The surface covered by the binder combined strand and helical residues of a DUF2007 domain-containing protein from Prolixibacteraceae, and mixed acidic side chains with nonpolar ones. The binder was a nanobody (VHH) of 125 residues, numbered here sequentially along the chain. All structures and effects on binding were computed, not measured.

Target sequence: MNDHGKIVELYSGDEVTIQHLKQELEAAGIATMLKDGFNQGNAAGFVGGTPSVVELLVNEKDLLRAQEILKTIQGA

Starting nanobody: QVQLQESGGGTVQPGGSLKLSCSAAPEIARRFNVMGWFRQAPGQEREFVAGIIWLGGKTYYADSVKGRFTISRDNAMNAVYLQMNSVKAEDTAVYYCAARYSFTFSTRPEKYNYWGQGTQVTVSS

Modelled complex:
Amino acid sequence: MNDHGKIVELYSGDEVTIQHLKQELEAAGIATMLKDGFNQGNAAGFVGGTPSVVELLVNEKDLLRAQEILKTIQGA
Amino acid sequence: QVQLQESGGGTVQPGGSLKLSCSAAPEIARRFNVMGWFRQAPGQEREFVAGIIWLGGKTYYADSVKGRFTISRDNAMNAVYLQMNSVKAEDTAVYYCAARYSFTFSTRPEKYNYWGQGTQVTVSS
């Protein structure tokens, strides 16, 4: 009934870095979700203004495998 | 549900020292990439005290504790410590250990996935 997969943050950072990590994880068969960390533009009432921080999320069932992949990338 | 265990709290004189410890259940310890200490005084919101990124060991401190508190880790024991030196009355609070899955450091309590039950530190003469 309920989706048993809890969505958790794996990393957050700039969009370029996030897109790279997303590509690597999905190439390994791990589904990802992005969450926009934009708060400043909305607080100021601006339309537009893209935040530089994006949250990279994964299902908790993939957490350990995703973390190992990121450790390999971060270690490079 | 409590999955981290703090210890070492108690009463200490102003200017004194105290060491807090935090250990994690083995089954969840391998998931942690950031650990930290928070504190909450009566009538206040929980505030960041110190943090450490597990990979590489980089540490972070709130301005109010820099130079007085030291966070450290023990990889073999899956434990983190908070050495509190030169304590002040304003350090009186419940101290919480917390951990997160993310590789990115954060000072925001809502970003932490696991929490301990808290240990009381009371600074009084």
């Amino acid at each position: 009934m309920n989706d048993h997969g809890k969505i958790v943050e794996l990393y957050s950072g700039d969009e370029v870095t996030i897109q790279h990590l997303k590509q690597e994880l999905e190439a390994a068969g791990i589904a990802t979700m992005l969450k926009d960390g934009f708060n400043q533009g909305n607080a100021a009432g601006f339309v537009g203004g893209t935040p530089s921080v994006v949250e990279l999320l994964v299902n908790e069932k993939d957490l350990l495998r995703a973390q190992e992949i990121l450790k390999t990338i971060q270690g490079a | 549900q409590v999955q981290l265990q703090e210890s070492g709290g108690g009463t200490v004189q102003p200017g004194g020292s105290l060491k807090l410890s935090c250990s994690a259940a083995p089954e969840i310890a391998r998931r942690f990439n950031v650990m930290g200490w928070f504190r909450q005084a009566p009538g206040q919101e929980r505030e960041f005290v110190a943090g450490i990124i597990w990979l590489g060991g980089k540490t972070y401190y709130a301005d109010s504790v820099k130079g007085r508190f030291t966070i450290s880790r023990d990889n073999a024991m899956n434990a983190v410590y908070l050495q509190m030196n030169s304590v002040k009355a304003e350090d009186t609070a419940v101290y919480y250990c917390a951990a997160r899955y993310s590789f990115t450091f954060s000072t925001r309590p809502e970003k932490y996935n696991y929490w301990g039950q808290g240990t009381q530190v009371t600074v009084s003469s």

Binder CDR3 initially spanned both the strand and helical parts of this surface, while CDR1 lay against the helical part. Each mutant was built on, and compared with, the best design so far, termed the incumbent.

The first mutant combined Arg31→Tyr and Asn33→Tyr in CDR1, and predicted binding was much weaker. Arg31 had formed a salt bridge with target Glu60 and rested against Leu64, whereas Asn33 only grazed target Gln67 and Lys71. No reliable pose emerged. Loss of the charge pair was a plausible cause, as was the added bulk at position 33.

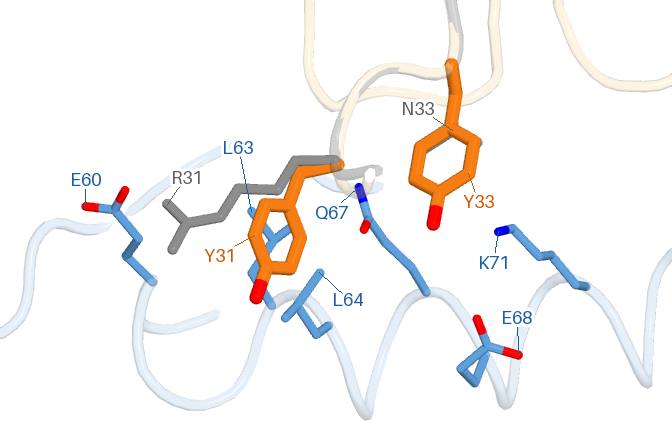
Arg31→Tyr and Asn33→Tyr laid onto the incumbent's pose near target Glu60, Gln67 and Lys71, with old side chains gray, new ones orange and target residues blue. Only one of the repeated predictions is pictured each time, with dashes for its possible hydrogen bonds; only those that persist from model to model count as bonds in the text.

Together, Asn33→Thr, Ser102→Thr and Arg108→Lys were expected to reduce affinity. In CDR3, Ser102 had hydrogen-bonded to target Glu9, while Arg108 had no consistent partner. An extra methyl group at position 102 may have crowded Glu9, but the mutant's placement was uncertain and no edit could be singled out.

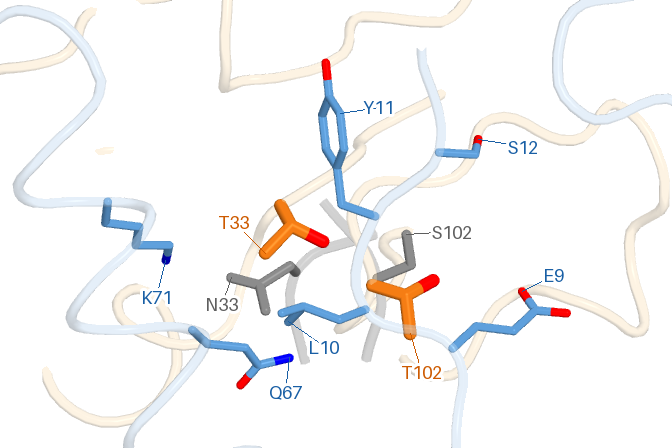
Ser102→Thr and Asn33→Thr with target Glu9, Leu10, Gln67 and Lys71.

Arg100→Ser alone had a strongly negative predicted effect. This CDR3 arginine had formed a salt bridge with target Glu9, which a short, neutral serine could not reproduce. Although the new complex could not be modelled with confidence, the result suggested that the charge pair anchored the loop.

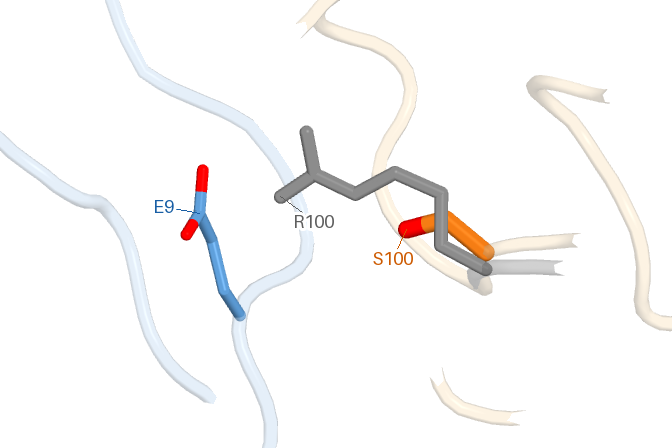
Arg100→Ser beside target Glu9.

With Arg31→Tyr, Tyr101→Trp and Thr104→Val, predicted binding was weaker. In CDR3, Tyr101 had lain against target Val8 and Leu63 and hydrogen-bonded to Glu60, and Thr104 had bonded to the backbone of target Ser12. The edits removed both hydroxyls and the charge at position 31. Any of these losses could have mattered, and there was no dependable pose to distinguish them.

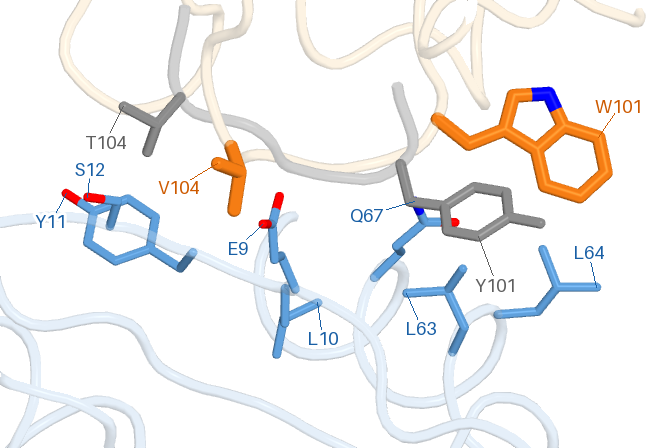
Tyr101→Trp and Thr104→Val with target Ser12, Leu63 and Gln67.

Pairing Arg31→Val with Phe103→Met gave a negative predicted effect. Phe103 of CDR3 had sat among target Leu10, Tyr11, Gln67, Leu70 and Lys71, its backbone bonded to that of Leu10. The new arrangement was unresolved, so the fit of methionine could not be separated from the loss of the salt bridge to target Glu60.

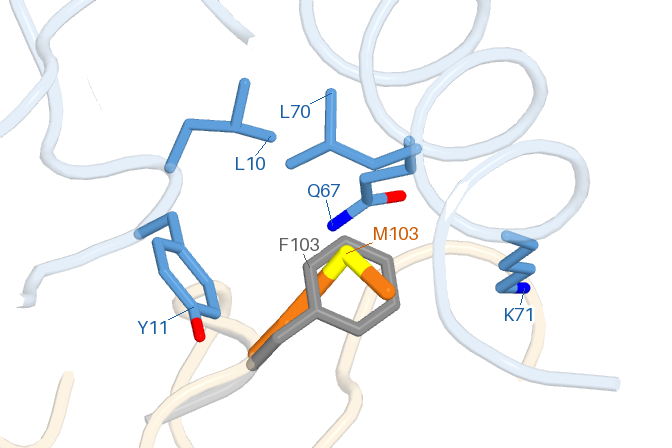
Phe103→Met among target Leu10, Tyr11, Gln67, Leu70 and Lys71.

Arg31→Tyr with Arg100→Ser was expected to reduce affinity greatly. The edits removed the positive charges facing target Glu60 and Glu9, and no convincing complex was obtained. Since Arg100→Ser had been very damaging alone, the mutant revealed little about position 31.

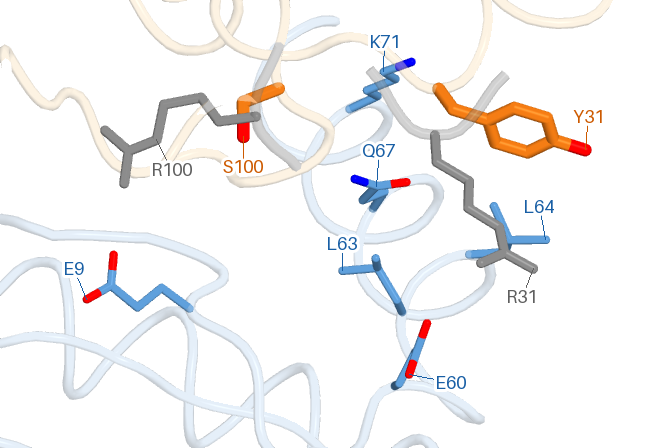
Arg31→Tyr and Arg100→Ser with target Glu9, Glu60 and Leu64.

Thr104→Ser left predicted binding essentially unchanged, and the starting design remained the incumbent. Serine kept the hydrogen bond to the backbone of target Ser12, and also bonded to its side chain and packed against it. These additions brought no evident gain, but the threonine methyl group appeared dispensable.

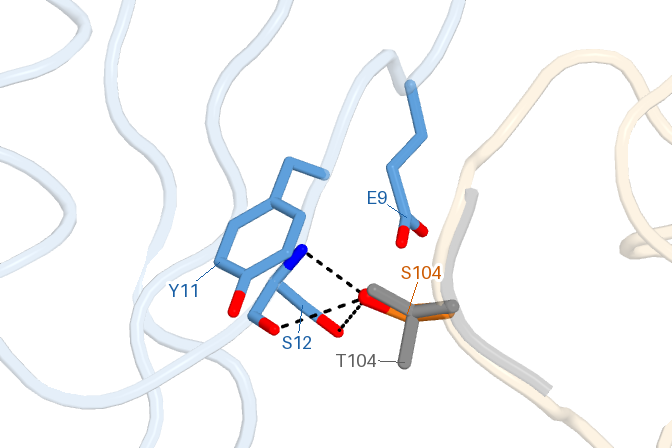
Thr104→Ser beside target Glu9, Tyr11 and Ser12.

Phe103→Leu and Thr107→Ser made predicted binding stronger, and this mutant became the incumbent. Leu103 kept the backbone bond to target Leu10 and the packing against Leu10, Gln67, Leu70 and Lys71, but no longer reached Tyr11. Position 107 in CDR3 had no steady contact before or after, while binder Asn33 gained a hydrogen bond to target Lys71. The smaller leucine may have let the loops settle differently, although neither edit was tested alone.

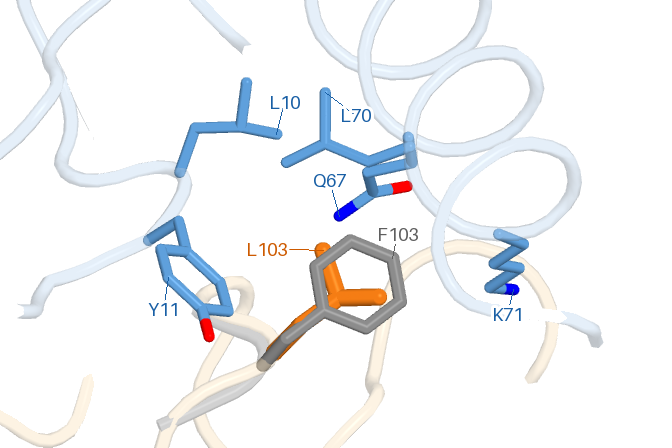
Phe103→Leu among target Leu10, Tyr11, Gln67, Leu70 and Lys71.

For Arg100→Asp with Tyr101→Asn, the predicted effect was strongly negative. Aspartate put a like charge where arginine had paired with target Glu9, and asparagine lacked the ring that had covered target Val8 and Leu63. Repulsion and lost packing were reasonable inferences, though no trustworthy pose was available to support them.

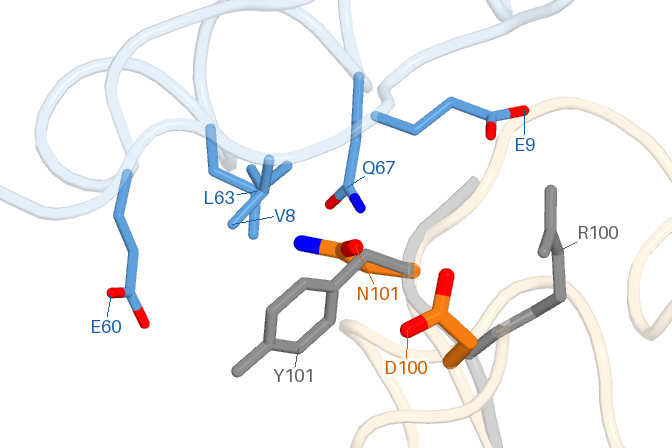
Arg100→Asp and Tyr101→Asn laid onto the incumbent's pose near target Val8, Glu9, Glu60 and Leu63.

The single edit Asn33→Leu was expected to reduce affinity sharply. Asn33 had hydrogen-bonded to target Lys71, which a leucine side chain could not do, and the mutant found no well-defined placement. A nonpolar group was probably ill suited to the polar ends of target Gln67 and Lys71.

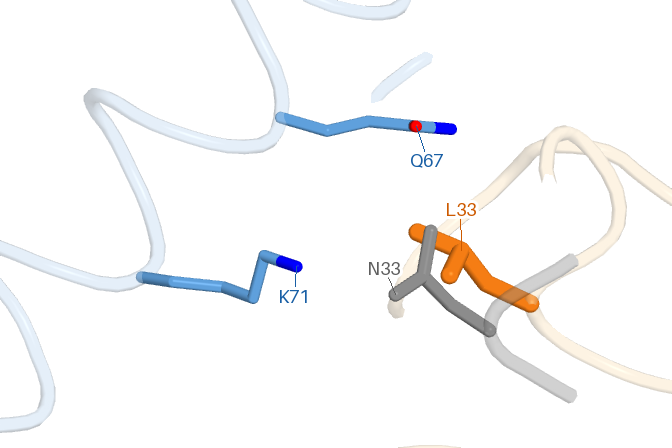
Asn33→Leu beside target Gln67 and Lys71.

Predicted binding was weaker after Thr104→Tyr. The ring lay against target Tyr11 and Ser12, but the hydrogen bond to the Ser12 backbone disappeared. Binder Leu103 also gained contact with target Tyr11 while losing its packing against Leu10 and Leu70, suggesting that the large side chain had displaced its neighbour.

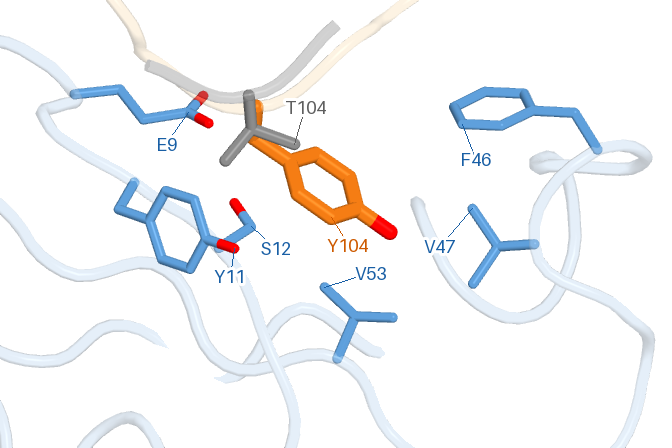
Thr104→Tyr with target Tyr11, Ser12, Phe46, Val47 and Val53.

Tyr101→Phe and Ser102→Thr together had a large negative predicted effect. Phenylalanine lacked the hydroxyl for bonding to target Glu60, and threonine added a branch where Ser102 had bonded to target Glu9 and the Leu10 backbone. That such conservative edits left no secure pose suggested tight requirements at one or both positions.

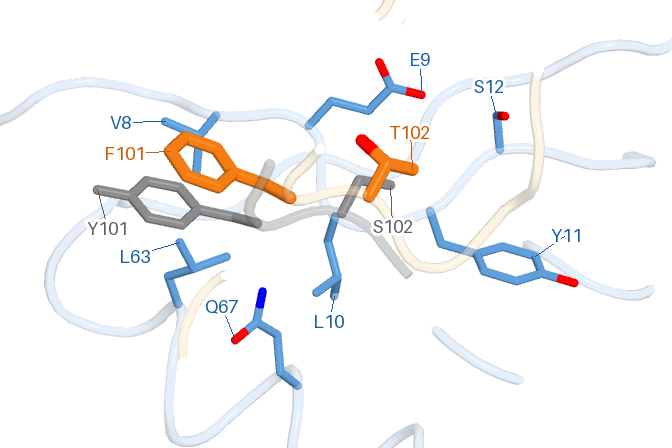
Tyr101→Phe and Ser102→Thr with target Val8, Glu9, Leu10 and Leu63.

The combination of Trp54→Leu, Leu55→Phe and Thr104→Ser was expected to enhance affinity, and all three edits entered the incumbent. In CDR2, Phe55 rested on target Lys71 and Gly75, where leucine had made no lasting contact, while position 54 remained without a steady partner. Ser104 kept the bond to the target Ser12 backbone and packed against that residue, although binder Leu103 lost its packing on target Leu10. Because Thr104→Ser had earlier been neutral, the new aromatic contact was an attractive explanation, but it was not isolated.

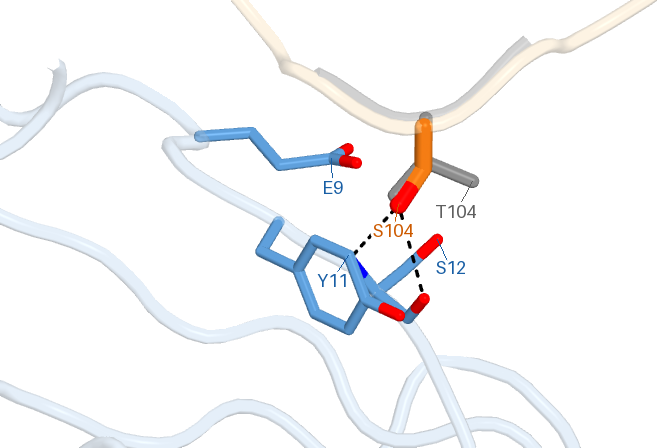
Thr104→Ser with target Glu9, Tyr11 and Ser12.

Ser104→Leu made predicted binding much weaker. The edit replaced the hydroxyl that had bonded to the backbone of target Ser12 with a larger nonpolar group, and the binder could no longer be placed reliably. Taken with the tyrosine result, this implied a preference for a small hydrogen-bonding side chain.

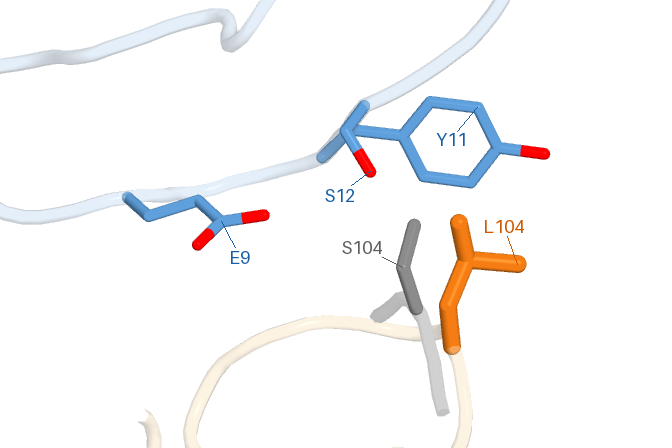
Ser104→Leu beside target Glu9, Tyr11 and Ser12.

The predicted effect of Arg30→Tyr with Ser102→Met was strongly negative. Arg30 of CDR1 only brushed target Leu64 and Gln67 in the incumbent, whereas Ser102 bonded to target Glu9 and the Leu10 backbone. The long, nonpolar methionine was therefore the likelier cause, though the edits were not separated and the new geometry was uncertain.

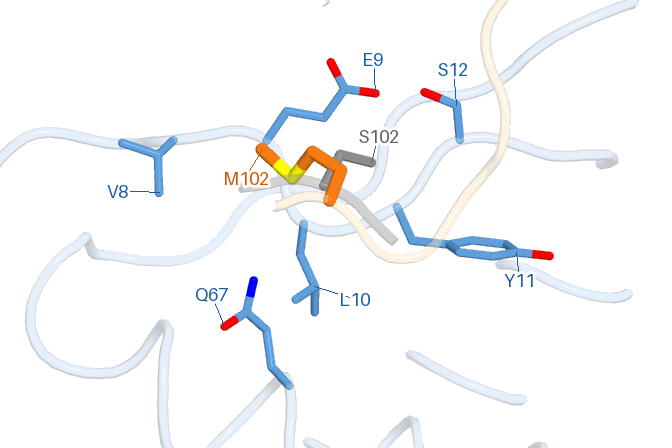
Ser102→Met with target Val8, Glu9, Leu10 and Tyr11.

Phe55→Leu and Leu103→Val were jointly expected to reduce affinity greatly. Phe55 had covered target Lys71 and Gly75, and Leu103 had lain against target Leu70 and Lys71. Shrinking both side chains may have left the helical surface poorly packed, but no credible pose was found to show this.

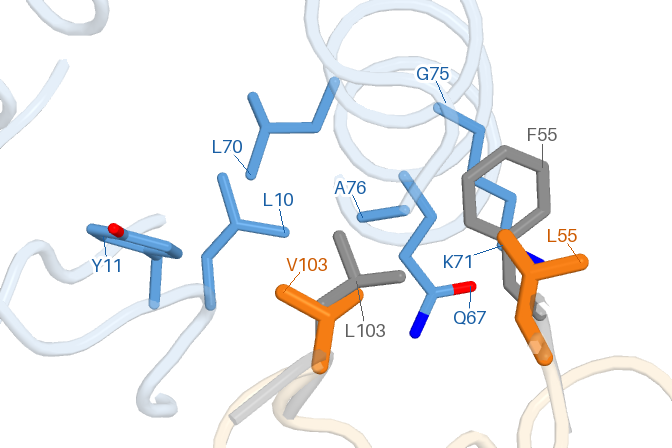
Leu103→Val and Phe55→Leu with target Leu10, Leu70, Lys71 and Gly75.

With Asn33→Ser, predicted binding was stronger, and the edit was retained. Ser33 hydrogen-bonded to target Gln67, whereas asparagine had bonded to target Lys71. The exchange alone did not explain the gain, although a small polar residue may have fitted more easily. Threonine had appeared here only alongside other edits, so it offered no clean comparison.

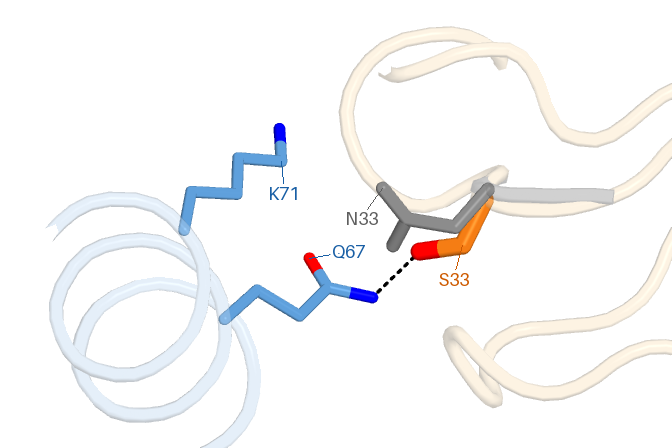
Asn33→Ser beside target Gln67 and Lys71.

This last mutant was the best design overall, with predicted binding much stronger than at the start. It carried Asn33→Ser, Trp54→Leu, Leu55→Phe, Phe103→Leu, Thr104→Ser and Thr107→Ser.

Final nanobody: QVQLQESGGGTVQPGGSLKLSCSAAPEIARRFSVMGWFRQAPGQEREFVAGIILFGGKTYYADSVKGRFTISRDNAMNAVYLQMNSVKAEDTAVYYCAARYSLSFSSRPEKYNYWGQGTQVTVSS

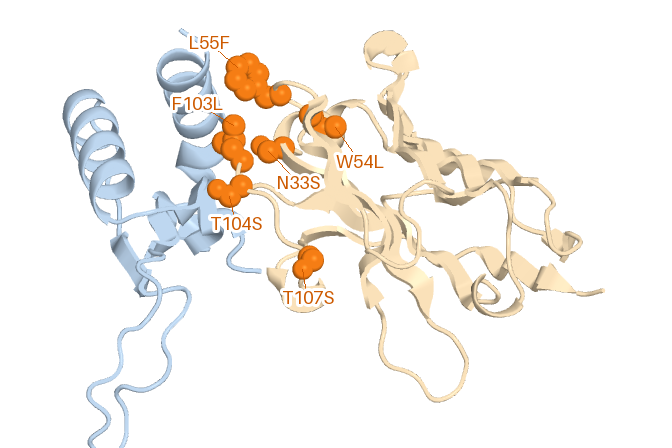
The final complex, with the target pale blue, the binder pale orange and side chains that differ from the start as orange spheres.

Overall, the predictions favored a binder that met the target's acidic residues with positive charges: Arg100 against Glu9, Arg31 against Glu60 and Lys111 against Glu55. Of these, only Arg100 was tested alone, and Lys111 was never edited. CDR3 carried most of the interface. The favored loop had tyrosine at 101 to cover target Val8 and Leu63 and bond to Glu60, serine at 102 beside target Glu9 and Leu10, and serine or threonine at 104 for the target Ser12 backbone. Leucine at 103 paired its backbone with target Leu10 while its side chain met the helical surface, where the best design also placed a small polar residue at 33 by target Gln67 and an aromatic ring at 55 over target Lys71 and Gly75.

The predictions disfavored removing the charge at 100, placing leucine at 33 and adding bulk at 104. Less directly, since the evidence came from combined edits, they also argued against replacing Arg31 or Tyr101, enlarging Ser102, or shrinking Phe55 and Leu103 together.